The target was an ArsR family transcriptional regulator from the bacterial candidate phyla.

Target sequence: MSLAFKALSDPIRREILKKLKKRDLTPSELGLHFPISGPSLSHHLNILKTANLISADKQGQKIIYSLNTTVFYEILNNFLEGFK

Starting antibody Fv, numbered sequentially along each chain: VH: EVQLVESGAEVKKPGASVKVSCKASGYTFDDFGMHWVRQAPGQRLEWMGWIGDFLGYTKYSQKFQDRVTITRDTSASTAYMELSSLRSEDTAIYYCARPGLDGGPRRGGSDDDLLDYWGQGTLVTVSS VL: QSALTQPASVSGSPGQSITISCTGTSSDIGSLEYVSWFQQHPGKAPKLMLYDASNRPSGVSSRFSGSKSGNTASLTISGLQAEDEADYYCSSDKGQPLRVFGGGTKLTVL

The predicted pose of the binder on its target:
């Protein structure tokens, strides 16, 4: 199973991606949506980043995460091609 | 315009339960959580709990966790807070509050998403 | 965590400026995050005056300003007016759904 599909297997990580599709967010902003600890959120973000589904960008003292939309749709397209 | 409209005032006896509703309008209900906060007469605001926008996850204040249940009905854009085993010290105004989302819109979306909004408050009086 | 400290009261005369502080007093608070300020007139719901320490919602007077440094946030009201007499609360979100409120500050306009 690819890193991308393992990353997508968790409902919290899928929701993180859904929120990042709407706007770029900091870890603190993401944390407002989930009843999990800061370390647990950081673990989820690291899994998504390692799978190249999200990017981190430093803006001043904040870290801002964004969805890698090109990678995300390439993974989806490659999966759909596998069923043709 | 974002609005949170709460149900009317209630008078309850000790030992009863109360369920306050909070009907939301003017925004995408499913994208936001809802907090419940109460204020006893002359006292500070006291956080009771929260229901999230993801899978209905809830988190409760340790003080209330055994007596409070927060739910929502997304088809009615309504959140609910139920407090059981009422006592006289539960006499308070109960507010629903929608938290603003941090970070703001990245593509020129609505500034209303950044703002906190409060219901008008529901007075619950517990007396024998 | 409920460790936000505000002065119990402040007062000022019409036209003056006043400042209300909000300080984290617990090591769990550390630096304040996502500080909001609310105004509450008697019998009314709280009204958002500032979010993320210094941003004003549309419709809030520019007389209201805010700042944050470390574990202290400040609300400043310039050109004080009679209608500013109210209770003021700070709150902070710690990157979790737990909201922490200050004890409130009663502003009296003399």
């Amino acid at each position: 199973m690819s890193l991308a599909f393992k990353a997508l297997s968790d409902p919290i990580r899928r929701e993180i991606l859904k929120k990042l599709k709407k706007r770029d967010l900091t870890p603190s902003e993401l944390g407002l949506h989930f009843p999990i600890s800061g370390p647990s959120l950081s673990h989820h973000l690291n899994i998504l980043k390692t799978a190249n589904l999200i990017s981190a960008d430093k803006q001043g003292q904040k870290i801002i995460y964004s969805l890698n939309t090109t990678v995300f749709y390439e993974i989806l397209n490659n999966f759909l091609e596998g069923f043709k | 315009e974002v609005q949170l409209v709460e149900s009317g005032a209630e008078v309850k006896k000790p030992g009863a339960s109360v369920k306050v509703s909070c009907k939301a309008s003017g925004y995408t209900f499913d994208d936001f959580g809802m907090h419940w906060v109460r204020q006893a007469p002359g006292q500070r605001l006291e956080w009771m709990g929260w229901i999230g926008d993801f899978l209905g996850y809830t988190k409760y204040s340790q003080k209330f966790q055994d007596r409070v249940t927060i739910t929502r009905d997304t088809s009615a854009s309504t959140a609910y807070m139920e407090l059981s085993s009422l006592r006289s010290e539960d006499t308070a105004i109960y507010y629903c509050a929608r938290p603003g989302l941090d970070g703001g819109p990245r593509r020129g979306g609505s500034d209303d998403d950044l703002l906190d909004y409060w219901g008008q408050g529901t007075l619950v009086t517990v007396s024998s | 965590q409920s460790a936000l400290t505000q002065p119990a009261s402040v007062s000022g005369s019409p036209g003056q400026s006043i400042t209300i502080s909000c300080t984290g007093t617990s090591s769990d608070i550390g630096s304040l995050e996502y500080v909001s300020w609310f105004q509450q007139h008697p019998g009314k719901a709280p009204k958002l005056m500032l979010y993320d320490a210094s941003n004003r919602p549309s419709g809030v007077s520019s007389r209201f300003s805010g700042s944050k440094s470390g574990n202290t946030a400040s609300l400043t009201i310039s050109g004080l007016q009679a209608e500013d007499e109210a209770d003021y609360y700070c709150s902070s979100d710690k990157g979790q759904p737990l909201r922490v409120f200050g004890g409130g500050t009663k502003l009296t306009v003399l």

All structures and outcomes here were predicted rather than measured, so real binding may differ.

## Trial 1

Heavy-chain Asp53Thr/Asp102Arg with light-chain Asp93Ile was predicted to bind worse than the start, which remained the working design. Three negative charges were removed from the binding loops, but neither antibody could be placed reliably on the target, so no contact explained the result.

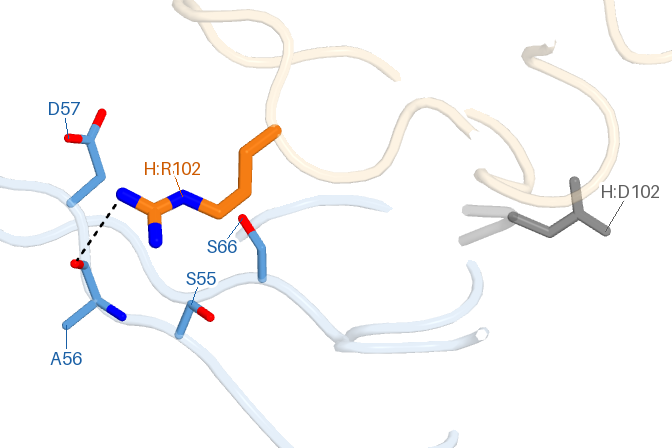
Heavy-chain Asp102Arg (old side chain gray, new orange) near target Ser55, Ala56, Asp57 and Ser66 (blue), with the old binder overlaid on the new pose. The close-ups each come from a single predicted structure, whose polar contacts are dashed; the text follows the consensus of the predictions, so the two can differ.

## Trial 2

Heavy-chain Tyr57Ile with light-chain Gln96Thr was expected to reduce affinity. The mutations put shorter, branched side chains into CDR-H2 and CDR-L3, and the binding mode stayed too uncertain to interpret.

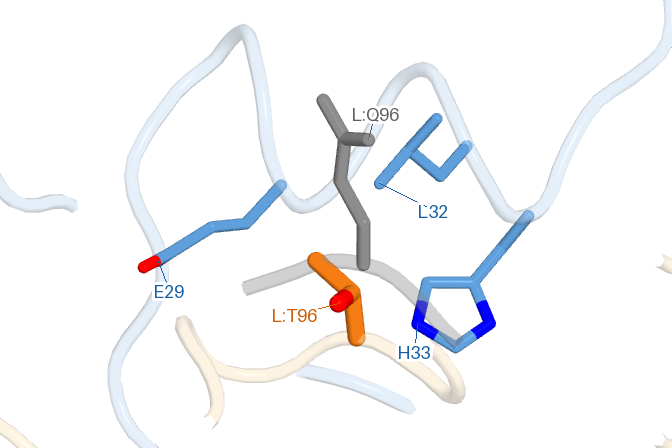
Light-chain Gln96Thr near target Glu29, Leu32 and His33, with the old binder overlaid on the new pose.

## Trial 3

With heavy-chain Phe54Gly/Tyr57His, predicted binding was worse. CDR-H2 lost aromatic surface, but without a dependable pose the cause was unclear.

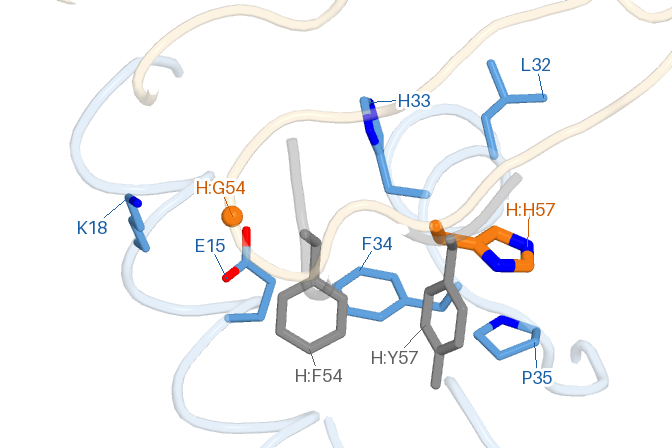
Heavy-chain Phe54Gly/Tyr57His near target Glu15, Lys18 and Leu32 to Pro35, with the old binder overlaid on the new pose.

## Trial 4

Light-chain Tyr34Phe/Gly95Pro lowered the expected affinity. It removed a hydroxyl from CDR-L1 and stiffened CDR-L3, and the antibody still had no clear position on the target.

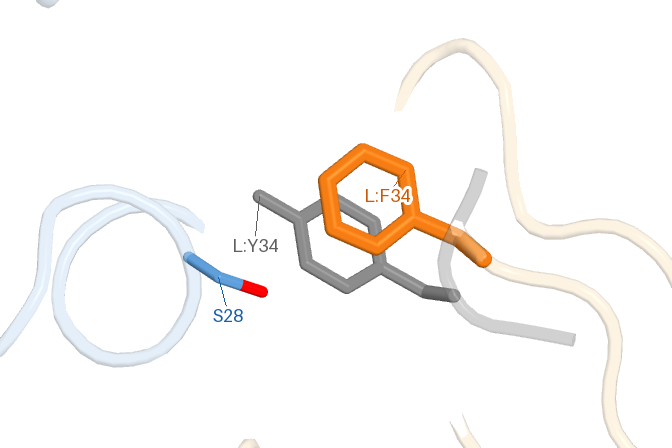
Light-chain Tyr34Phe near target Ser28, with the old binder overlaid on the new pose.

## Trial 5

Heavy-chain Asp102Arg/Gly104Ile was predicted to bind far better and became the working design. CDR-H3 now had a well-defined site. Its Arg102 made a backbone hydrogen bond to target Arg23 and lay against target Glu29 and Leu32, while its Ile104 paired backbone to backbone with target Asp24.

Arginine plausibly suited the acidic Glu29 better than aspartate, and replacing glycine may have steadied the loop. Neither mutation was tested alone, and Asp102Arg had not rescued the combination in trial 1.

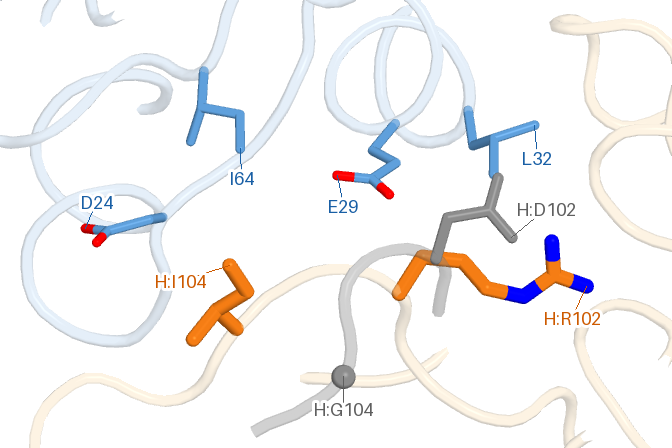
Heavy-chain Asp102Arg/Gly104Ile with target Asp24, Glu29, Leu32 and Ile64.

## Trial 6

Combining heavy-chain Arg106Gly with light-chain Tyr34Phe was expected to reduce affinity. Glycine kept the backbone hydrogen bond with target Lys22 but lost arginine's salt bridge to Asp24 and its packing along Lys21 to Arg23. Those losses probably outweighed the phenylalanine's new contacts with target Glu29 and Leu32.

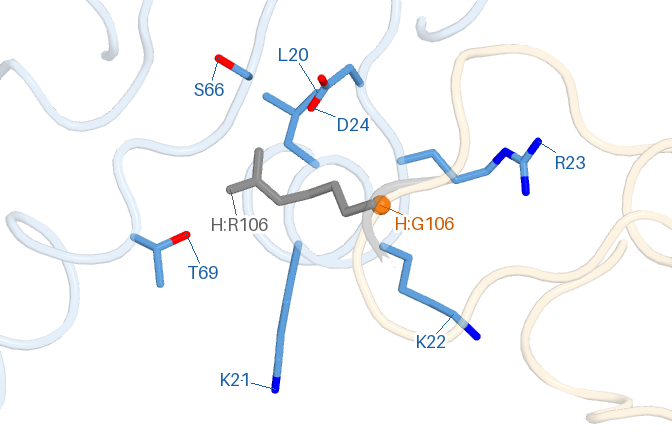
Heavy-chain Arg106Gly beside target Leu20 to Asp24.

## Trial 7

Heavy-chain Gly103Asn plus light-chain Pro97Trp was predicted to bind far worse. The glycine's backbone had bonded to target Arg23, and the proline had grazed Leu32. Afterward there was no reliable pose, perhaps because one or both larger residues could not fit.

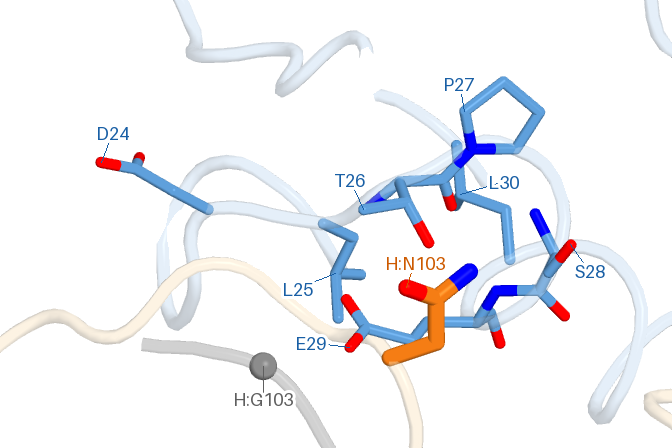
Heavy-chain Gly103Asn near target Asp24 to Leu30, with the variant overlaid on the earlier pose.

## Trial 8

Expected affinity fell with heavy-chain Ile104Glu and light-chain Gly95His. Glutamate preserved the backbone bond with target Asp24, and histidine only brushed the surface around Gly31 and Ile36. The contacts explained little, though a negative charge near Asp24 may have been unfavorable.

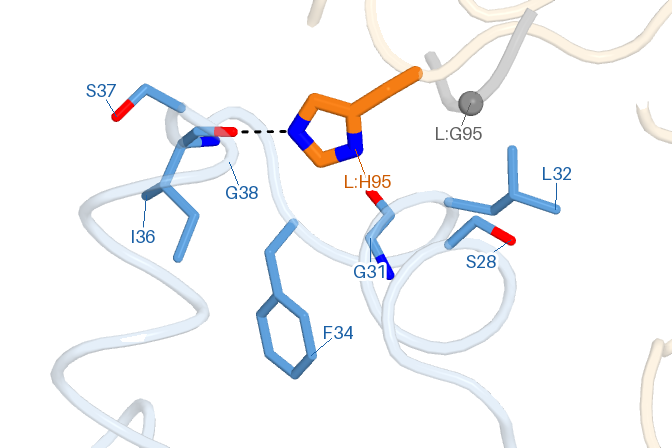
Light-chain Gly95His near target Gly31, Leu32 and Ile36 to Gly38.

## Trial 9

Heavy-chain Phe54Asn/Gly109Tyr was expected to enhance affinity and was carried forward. Phenylalanine had rested on target Ile12, Glu15 and Phe34, whereas asparagine only skimmed Glu15 and Lys18. The new tyrosine just reached target Arg23.

Nearby, heavy-chain Trp50, Leu55 and Tyr57 gained packing against target Pro35, Glu15 and Ile12, respectively, although heavy-chain Asp53 lost its hydrogen bond to His33. The benefit may have come from CDR-H2 settling differently around a smaller residue.

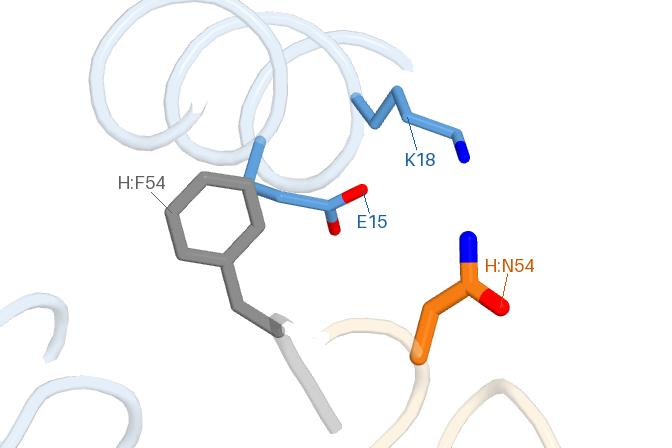
Heavy-chain Phe54Asn near target Glu15 and Lys18, with the old binder overlaid on the new pose.

## Trial 10

Heavy-chain Arg106Tyr with light-chain Gly95Val sharply reduced predicted affinity. Tyrosine hydrogen-bonded to target Asp24 and the Leu20 backbone, but arginine's salt bridge and its bond to Thr69 were gone. Heavy-chain Gly103 and Pro105 also lost their hold on target Arg23, suggesting a disturbed CDR-H3. Valine met target Gly31, while light-chain Pro97 came off target Phe34, so either mutation could have contributed.

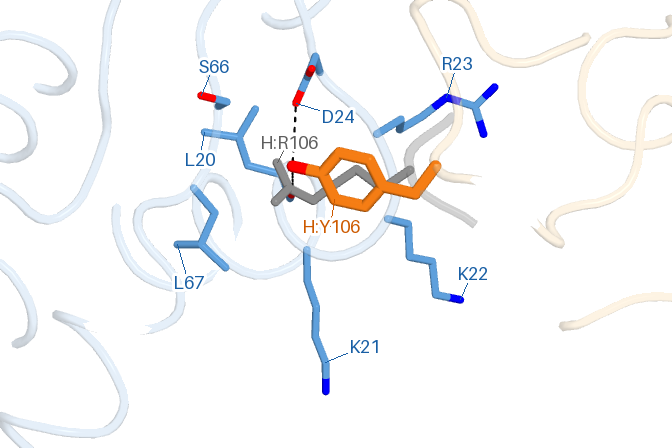
Heavy-chain Arg106Tyr beside target Leu20 to Asp24.

## Trial 11

Light-chain Tyr34Phe/Gly95Pro/Leu98Arg was predicted to bind better and joined the working design. Position 34 gave up hydrogen bonds to target Thr26 and Glu29, kept its packing on Ser28 and Glu29, and added the hydrophobic Leu32. The proline sat against target Gly31, and neighboring Gln96 gained contact with target Ile36. The arginine made no lasting contact.

The first two mutations had lowered predicted affinity in trial 4, so their value may have depended on an established pose or on Leu98Arg.

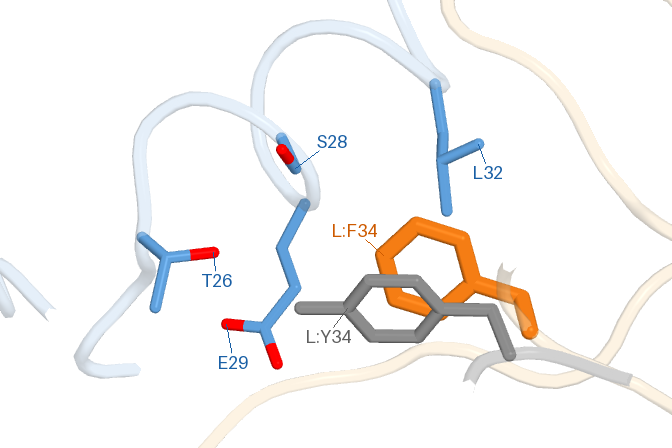
Light-chain Tyr34Phe with target Thr26, Ser28, Glu29 and Leu32.

## Trial 12

For heavy-chain Thr58Phe/Pro99Gln with light-chain Gln96Gly, the prediction was worse binding. The new glutamine bonded to the backbone of target Leu32 and leaned on His33, while the phenylalanine found no steady partner. Light-chain position 96 lost its backbone bond with target Gly31 and its packing against Ile36 and Ser37, which may have cost more than was gained.

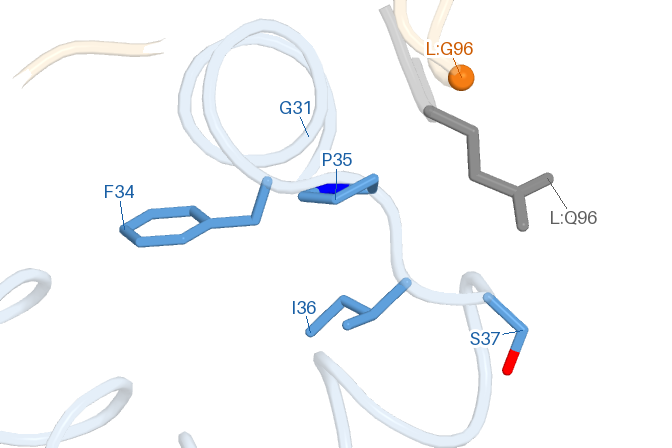
Light-chain Gln96Gly near target Gly31 and Phe34 to Ser37.

## Trial 13

Heavy-chain Arg106Gln with light-chain Gln96Thr left expected affinity about the same and was not adopted. Glutamine kept the backbone bond with target Lys22 and replaced the Asp24 salt bridge with a hydrogen bond. Threonine retained the bond with target Gly31 and contact with Ile36. Both sites apparently tolerated polar substitutes that preserved these interactions.

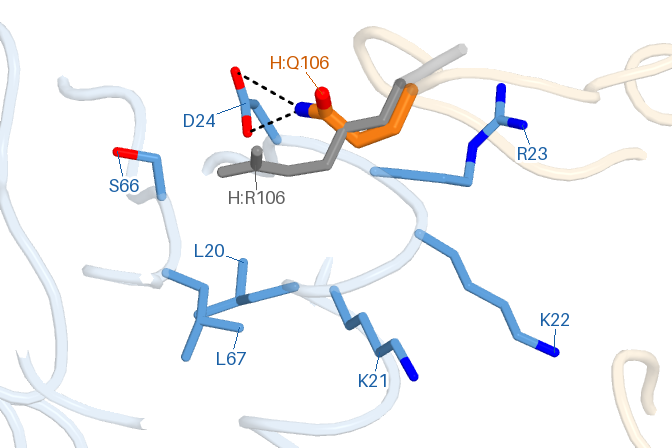
Heavy-chain Arg106Gln beside target Leu20 to Asp24.

## Trial 14

Heavy-chain Pro99Gln with light-chain Asp93Glu/Gln96Gly was expected to reduce affinity. Glutamine hydrogen-bonded to target Leu32 and His33, and glutamate packed against Leu32. As in trial 12, glycine forfeited the Gly31 bond and the packing on Ile36 and Ser37. Both trials also removed heavy-chain Pro99, so the two effects could not be separated.

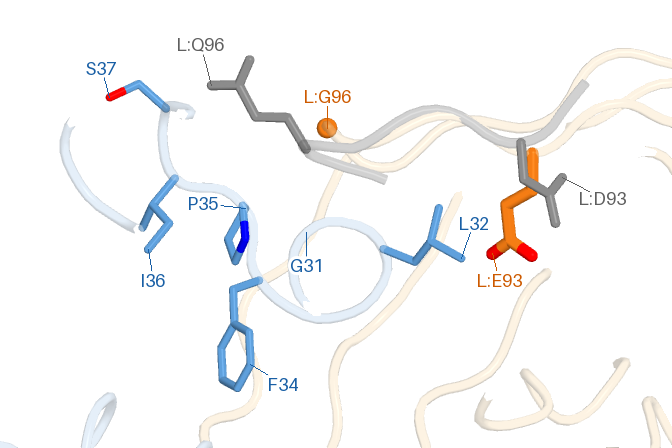
Light-chain Asp93Glu/Gln96Gly near target Gly31, Leu32 and Phe34 to Ser37.

## Trial 15

Heavy-chain Asn54His/Gly103Thr was predicted to bind much worse. Histidine lacked the hydrogen bond that asparagine had by then formed with target Glu15. Threonine pressed against target Leu25 and Glu29, and the backbone bonds from heavy-chain residues 102 to 104 to target Arg23 and Asp24 disappeared. Together with trial 7, this suggested that a side chain at 103 disrupted the loop's fit.

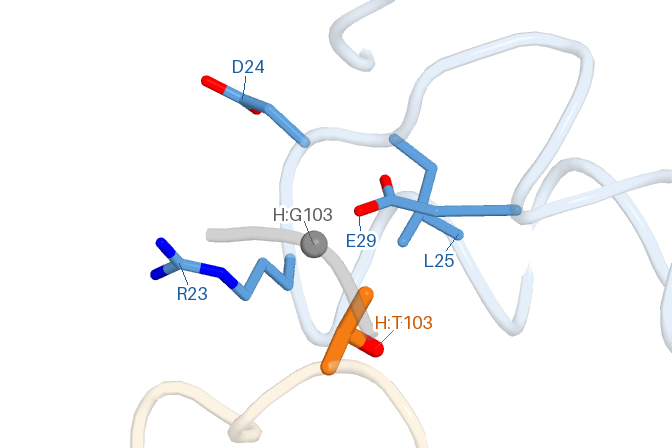
Heavy-chain Gly103Thr with target Arg23, Asp24, Leu25 and Glu29.

## Trial 16

Predicted affinity dropped with heavy-chain Arg102Lys/Tyr109Arg and light-chain Phe34Tyr. Lysine reproduced arginine's contacts, while position 109 lost its faint touch on target Arg23. The restored tyrosine bonded to target Glu29 but no longer lay against Ser28 and Leu32. That lost packing may have mattered, though no mutation was isolated.

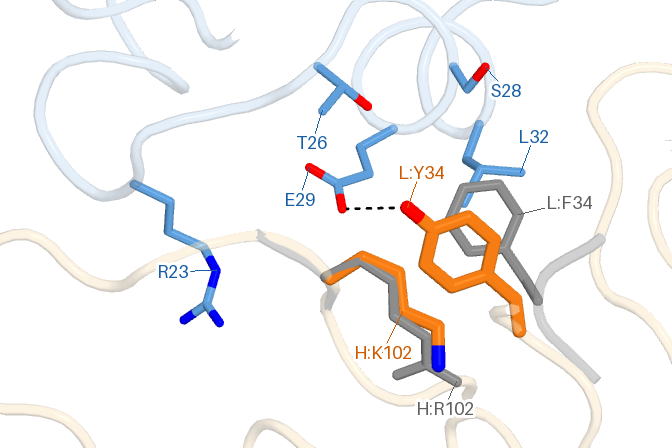
Heavy-chain Arg102Lys and light-chain Phe34Tyr with target Arg23, Ser28, Glu29 and Leu32.

## Trial 17

Heavy-chain Asp31Gln/Arg106Trp was expected to reduce affinity greatly. The original residues had formed salt bridges with target Lys22 and Asp24, respectively, and the variant could no longer be placed with confidence. Losing both charges, adding a bulky ring, or both could have been responsible.

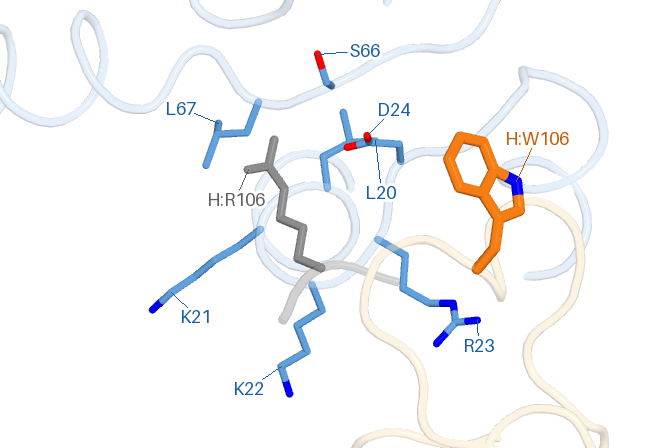
Heavy-chain Arg106Trp near target Leu20 to Asp24, with the variant overlaid on the earlier pose.

## The final design

The best design came from trial 11 and was predicted to bind far better than the start. It carried heavy-chain Phe54Asn/Asp102Arg/Gly104Ile/Gly109Tyr and light-chain Tyr34Phe/Gly95Pro/Leu98Arg.

Final sequence: VH: EVQLVESGAEVKKPGASVKVSCKASGYTFDDFGMHWVRQAPGQRLEWMGWIGDNLGYTKYSQKFQDRVTITRDTSASTAYMELSSLRSEDTAIYYCARPGLRGIPRRGYSDDDLLDYWGQGTLVTVSS VL: QSALTQPASVSGSPGQSITISCTGTSSDIGSLEFVSWFQQHPGKAPKLMLYDASNRPSGVSSRFSGSKSGNTASLTISGLQAEDEADYYCSSDKPQPRRVFGGGTKLTVL

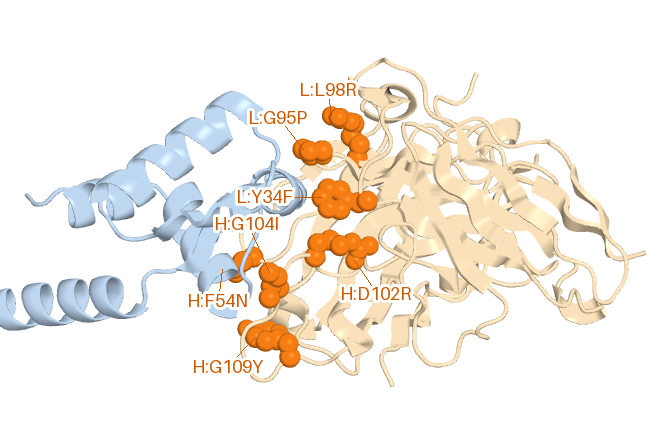
The final complex, with the target pale blue, the binder pale orange and side chains that differ from the start as orange spheres.

The predictions favored a CDR-H3 whose backbone bonded along target Lys22 to Asp24. On the heavy chain, that meant arginine at 102 beside target Glu29, glycine at 103, isoleucine at 104, and arginine or glutamine at 106 reaching target Asp24. Heavy-chain Asp31 and Asp53 paired with target Lys22 and Lys19, and the small, polar Asn54 met target Glu15. On the light chain, the preferred residues were Phe34 against target Leu32, prolines at 95 and 97 along target Gly31 to Phe34, and glutamine or threonine at 96.

The changes to avoid, all judged in combination with others, were a side chain at heavy-chain 103, an acid at 104, glycine or an aromatic ring at 106, and glycine at light-chain 96.